Interviewer: The target is a response regulator receiver from Runella: MTNELLLIDDDKFFIMMAKKMVAKCALHPSPLTFENGRLALDHLKEVYNTENVFILLLDINMPIMDGWGLLEGLKAFASPENTFVVMVTSSTDEADIKKAHQSPFVVDYLTKPLMSHTLNRLRDIPALHPFFLPKN

The starting antibody Fv is: VH: EVKLDETGGGLVQPGRPMKLSCVASGFDLSIKWINWVRQSPEKGLEWVAQIFNKVNNYETYYSDSVKGRFTISRDDSKSSVYLQMNNLRAEDMGIYYCTSGPTYLQYWGQGTLVTVSA VL: DVVMTQTPLSLPVSLGDQASISCRSSQSLLHGSPIIYLHWYLQKPGQSPKLLIYKVYNRASGVPDRFSGSGSGTDFTLKISRVEAEDLGVYFCSQYSYSPPTFGGGTKLEIK

How does it sit?

Designer: All structures and binding outcomes here are computed, not measured. Numbering is sequential along each chain, with H: for heavy, L: for light and no prefix for the target.

In CDR-L1, L:I35 nestles against H101, V106, V107 and D108. Nearby, L:K55 of CDR-L2 hydrogen-bonds to the target's backbone. In CDR-H1, H:K32 forms a salt bridge with E81, while H:W33 lies against A127 and P130.

Interviewer: What does H:K32->R + L:I35->K do to that salt bridge and the isoleucine's packing?

Designer: The variant is computed to be strongly unfavorable, with no reliable pose. Arginine keeps its position's charge, so the likelier cost is burying a charged lysine where isoleucine sat.

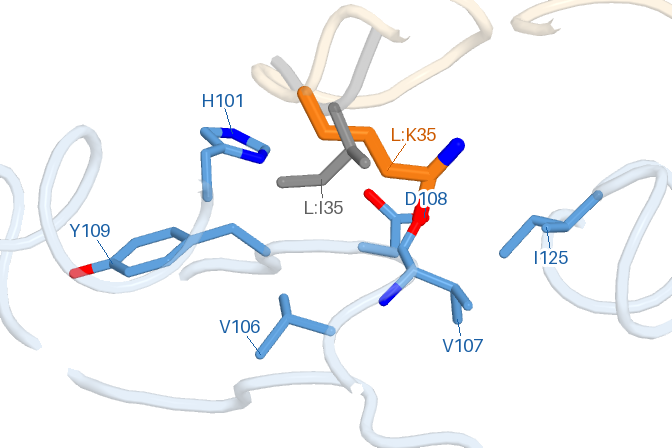
L:I35->K near H101, V106, V107 and D108, with the old side chain gray, the new one orange and target residues blue. Throughout, dashed lines are the polar contacts of just the one model drawn; some don't hold up in repeat predictions, and the text doesn't count them.

Interviewer: And H:T103->G + L:S33->G? The threonine, in CDR-H3, touches P126 and A127, and the serine hydrogen-bonds to D108.

Designer: It comes out about level in silico, so the start stays. Those contacts vanish and L:G33 only grazes R121, suggesting that neither side chain is essential.

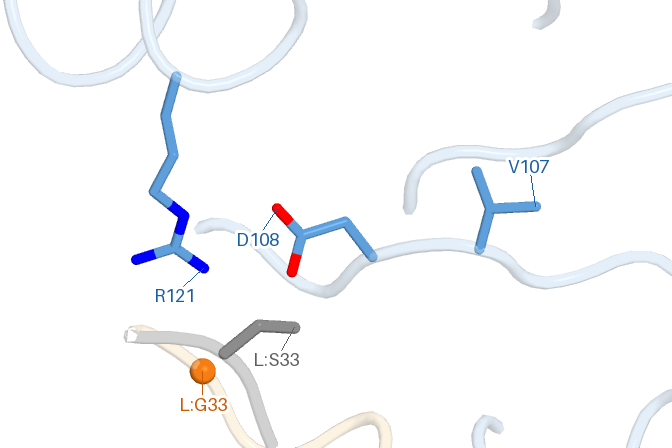
L:S33->G beside V107, D108 and R121.

Interviewer: What about H:Y104->H + L:I35->L, where the tyrosine just brushes P80 and the isoleucine sits by V107?

Designer: That underperforms in silico and gives no dependable pose. Leucine is also hydrophobic, so its different branching may matter, though the histidine could be responsible.

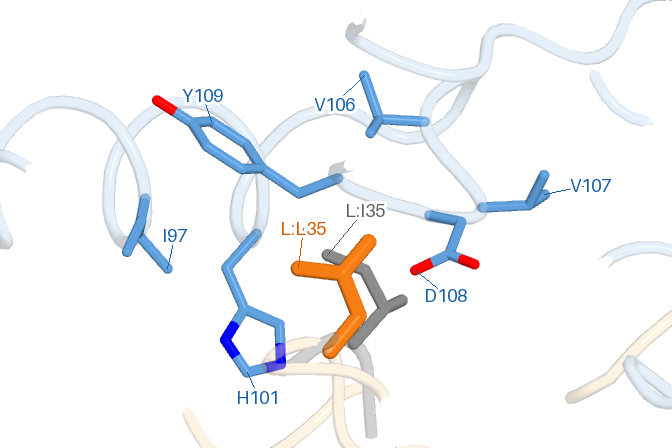
L:I35->L among H101, V106, V107 and Y109.

Interviewer: L:Y37 hydrogen-bonds to the V107 backbone and touches I125 and P126, while L:Y96 in CDR-L3 rests on P126. How does L:Y37->F + L:Y96->N fare?

Designer: It outperforms the start in silico and becomes the running best. L:F37 lies against V107, and L:N96 hardly reaches P126. Elsewhere, H:W33 gains packing and a hydrogen bond at E81, while L:Y57 loses Q102. Trimming both tyrosines may let the Fv settle differently, but neither edit can be credited alone.

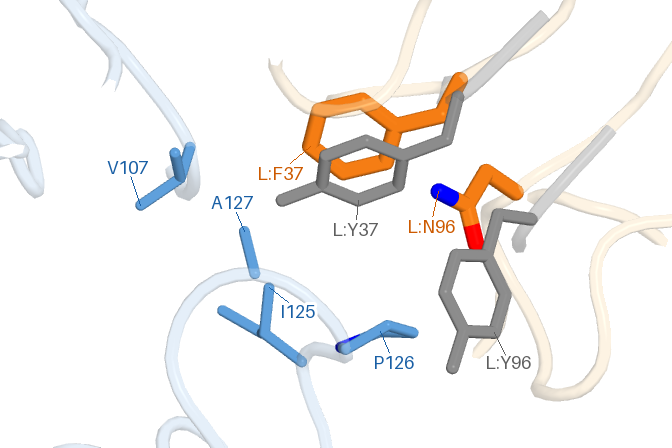
L:Y37->F + L:Y96->N with V107, I125 and P126.

Interviewer: L:I35 now reaches Y109 too, and L:S99 skims P126. What comes of L:I35->G + L:S99->T?

Designer: It underperforms badly in silico, leaving no trustworthy pose. Glycine has no side chain, so it probably leaves a hollow in the interface.

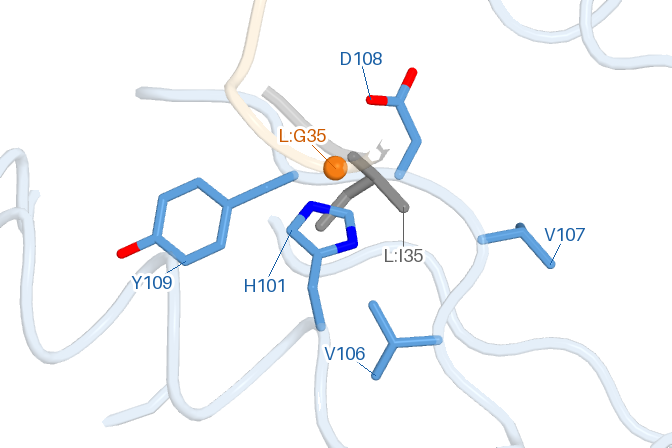
L:I35->G facing H101, V106, V107 and Y109.

Interviewer: L:K55 leans on H101 and bonds to the S103 and V106 backbones, while L:S97 grazes P126. How about L:K55->W + L:S97->V?

Designer: The pair is computed to be very unfavorable, and the pose is uncertain. Lysine's slender, flexible chain can deliver hydrogen bonds to several carbonyls, which bulky tryptophan probably cannot match.

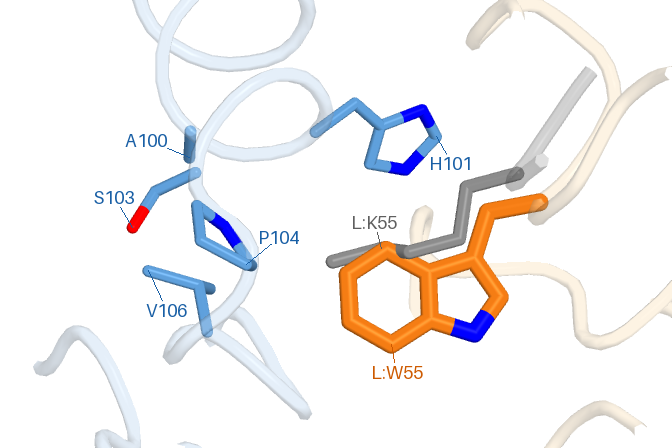
L:K55->W near H101, S103 and V106.

Interviewer: And L:F37->S + L:N58->H? The phenylalanine covers V107, and the asparagine bonds to the H101 backbone and touches Q102.

Designer: It underperforms by a wide margin in silico, without a credible pose. Serine may leave V107 uncovered, and histidine may not reproduce asparagine's bonding geometry.

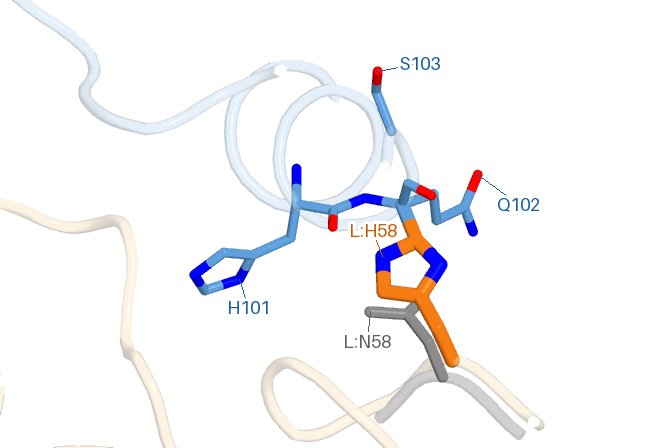
L:N58->H beside H101, Q102 and S103.

Interviewer: What if H:K32->Y + L:I35->Y puts rings at the E81 salt bridge and the patch around V107?

Designer: That is computed to be highly unfavorable, and no pose is reliable. One tyrosine removes the charge facing E81, and the other may be too large for the isoleucine's space.

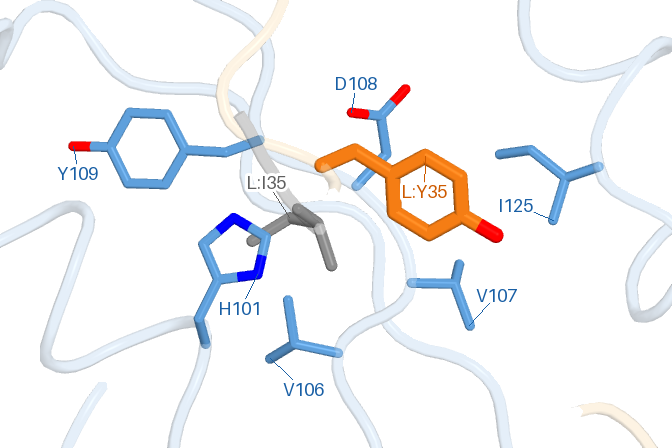
L:I35->Y among H101, V107, D108 and Y109.

Interviewer: L:G32 bonds to R121 through its backbone, and L:Y57 rests against H101. What does L:G32->T + L:Y57->F do?

Designer: It is computed to be neutral and isn't carried forward. Both contacts persist, plausibly because one needs only backbone and the other only the ring.

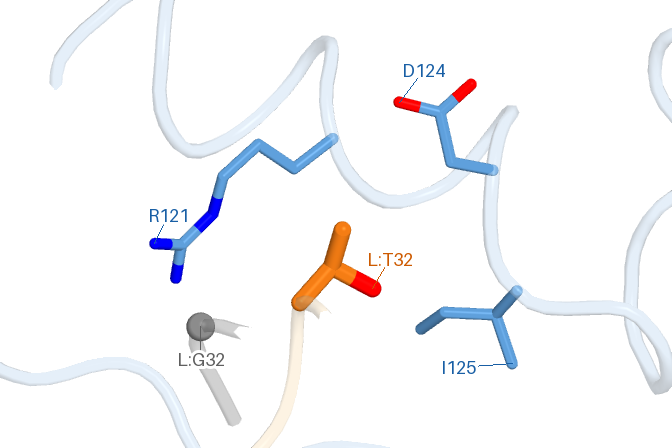
L:G32->T near R121, D124 and I125.

Interviewer: L:Y54->R + L:Y57->H changes that same ring on H101, plus a framework tyrosine grazing Q102 and P104. The result?

Designer: It underperforms severely in silico. L:R54 settles against P104, but L:H57 scarcely reaches H101, and H:W33 loses its E81 contacts. The smaller, more polar ring may cover H101 poorly, though arginine could share the blame.

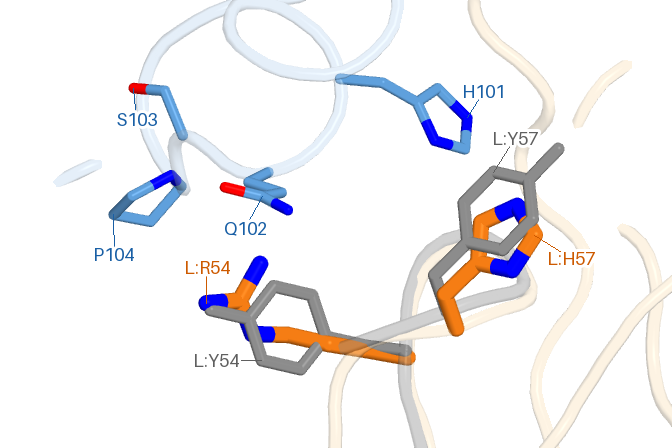
L:Y54->R + L:Y57->H with H101, Q102 and P104.

Interviewer: H:V55, in CDR-H2, lies against E51, N52 and V53, and L:I35 still fills its patch. What about H:V55->S + L:I35->K?

Designer: It is computed to be strongly unfavorable, with no dependable pose. Both variants with L:K35 fare poorly, consistent with a cost for burying charge, although neither isolates it.

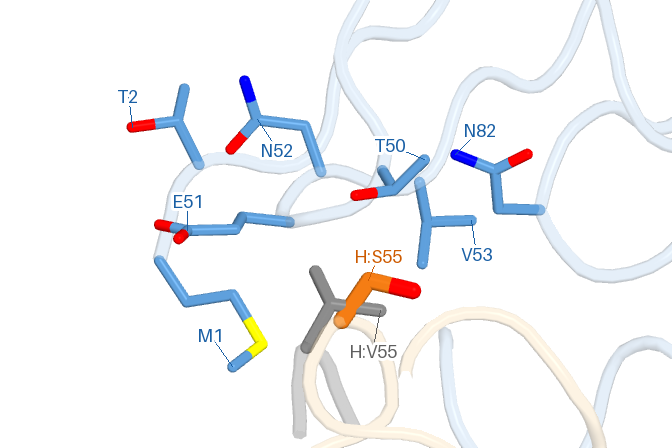
H:V55->S beside E51, N52 and V53.

Interviewer: And L:Y54->F + L:N96->G, at light contacts with Q102 and P104, and with P126, respectively?

Designer: It roughly ties the running best in silico and isn't kept. L:F54 makes no lasting contact, L:G96 still brushes P126, and L:I36 stops packing against H101. The deleted hydroxyl and amide seem to contribute little.

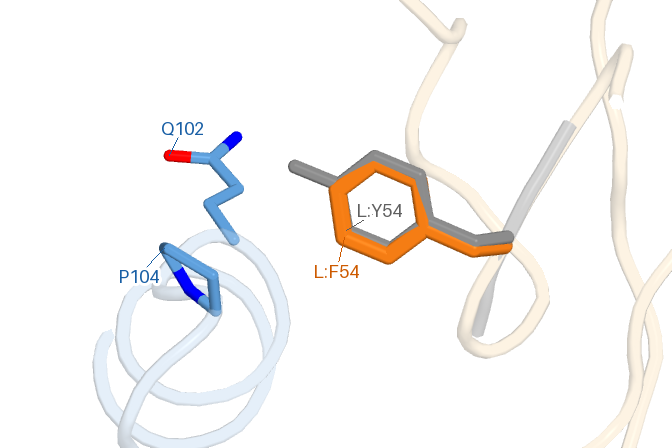
L:Y54->F near Q102 and P104.

Interviewer: H:N53 only skims E81, as H:T103 now does A127. How does H:N53->T + H:T103->N fare?

Designer: It is computed to be favorable, and both edits join the running best. Neither new residue holds a steady contact. Instead, H:F52 moves from P130 to P126 and A127, and H:N56 trades P130 and F131 for a hydrogen bond to the A127 backbone. The benefit may be indirect, through repositioning of CDR-H2.

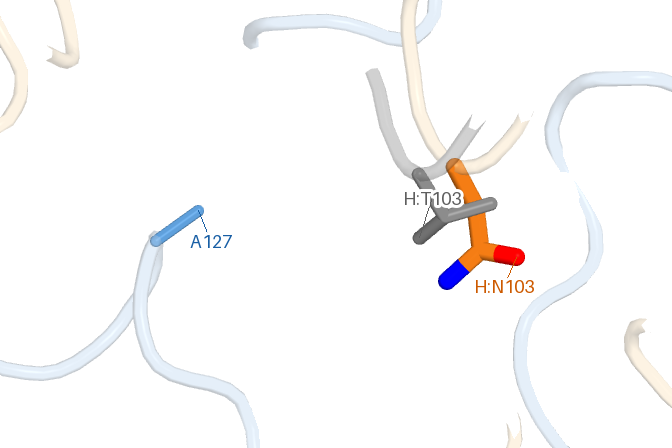
H:T103->N beside A127.

Interviewer: What of H:K32->H + L:H31->D, changing the partner of E81 and a residue without stable target contact?

Designer: That underperforms heavily in silico. H:H32 touches and hydrogen-bonds to E81, and L:D31 stays unengaged, but the pose shifts, taking H:W33 off E81 and F84 and onto P126 and P130. Mostly neutral histidine probably cannot replace a salt bridge.

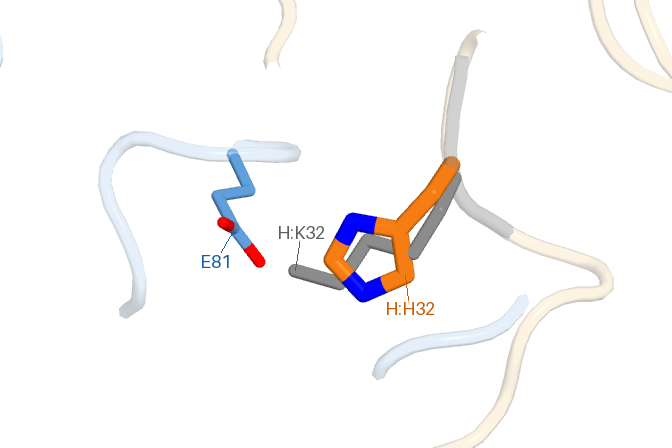
H:K32->H with E81, the old binder laid onto the new pose.

Interviewer: L:P34 rests on I97 and Y109, its backbone bonding to H101, while L:N96 now has no lasting contact. And L:P34->R + L:N96->Y?

Designer: The variant is computed to be unfavorable. L:R34 gains a salt bridge with E94 but loses Y109, and L:Y96 returns to P126 as H:F52 leaves it. Proline's rigidity and fit may be worth more than the new charge pair, or the tyrosine may displace H:F52.

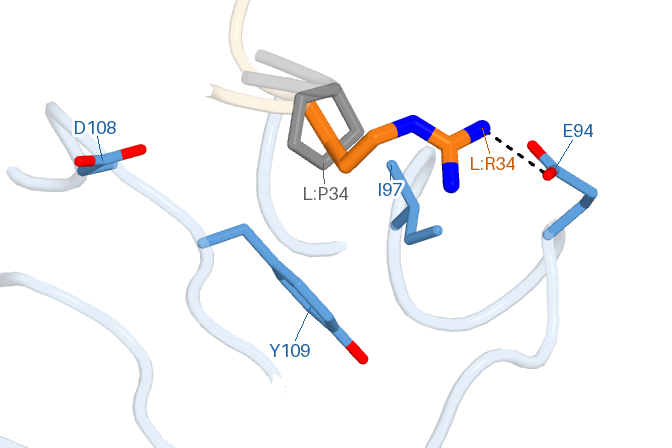
L:P34->R near E94, I97 and Y109.

Interviewer: H:W33 spans E81, F84 and A127, and L:Y54 grazes Q102. What follows from H:W33->F + L:Y54->L?

Designer: It underperforms greatly in silico. H:F33 meets F131 instead, L:L54 has no stable contact, and CDR-H2 slips back toward P130, losing its bond to A127. Phenylalanine is probably too small to bridge the same surface.

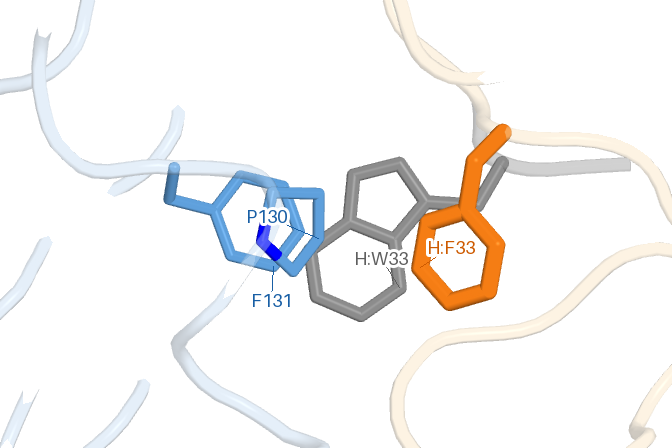
H:W33->F with P130 and F131, the old binder laid onto the new pose.

Interviewer: And H:F52->R + L:P34->G, replacing the ring on P126 and A127 and the proline on I97 and Y109?

Designer: It is computed to be very unfavorable. H:R52 bonds to the P126 and H129 backbones, but H:N56 loses its A127 bond, and L:G34 keeps only its backbone bond to H101. The new polar contacts apparently don't repay the lost nonpolar packing.

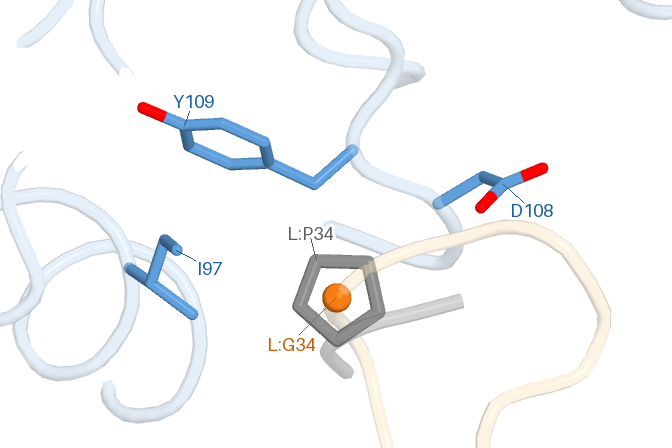
L:P34->G beside I97, D108 and Y109.

Interviewer: Which design is best overall?

Designer: The one carrying H:N53->T + H:T103->N + L:Y37->F + L:Y96->N, which far outperforms the start in silico and has a confidently predicted interface: VH: EVKLDETGGGLVQPGRPMKLSCVASGFDLSIKWINWVRQSPEKGLEWVAQIFTKVNNYETYYSDSVKGRFTISRDDSKSSVYLQMNNLRAEDMGIYYCTSGPNYLQYWGQGTLVTVSA VL: DVVMTQTPLSLPVSLGDQASISCRSSQSLLHGSPIIFLHWYLQKPGQSPKLLIYKVYNRASGVPDRFSGSGSGTDFTLKISRVEAEDLGVYFCSQNSYSPPTFGGGTKLEIK

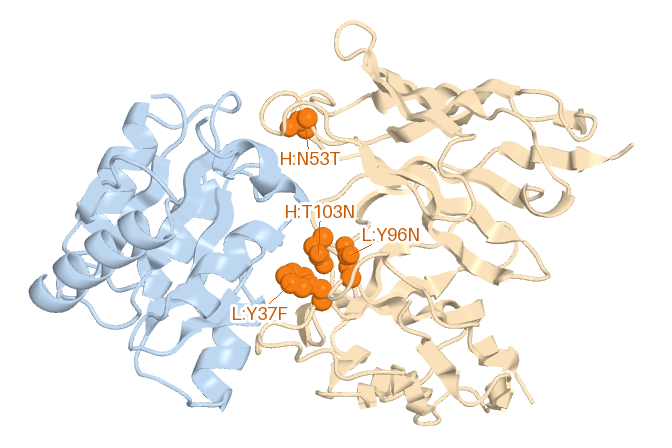
The final complex, with the target pale blue, the binder pale orange and side chains that differ from the start as orange spheres.

Interviewer: What does this target want from a binder?

Designer: Since the edits come in pairs, single-position preferences are inferences. On the light chain, the predictions favor closely fitted nonpolar side chains: L:I35 against H101 and V106 through Y109, L:P34 on I97 and Y109, and L:F37 on V107. They also favor tyrosine or phenylalanine at L:57 against H101, with L:K55 and L:N58 bonding to the target's backbone.

On the heavy chain, they favor positive H:K32 opposite E81, broad H:W33 across E81, F84 and A127, aromatic H:F52 on P126 and A127, and H:N56 bonding to the A127 backbone.

The predicted gains come from modest edits around these anchors. Avoid charging or reshaping L:I35, neutralizing H:K32, shrinking H:W33, or trading fitted rings for extra polar contacts.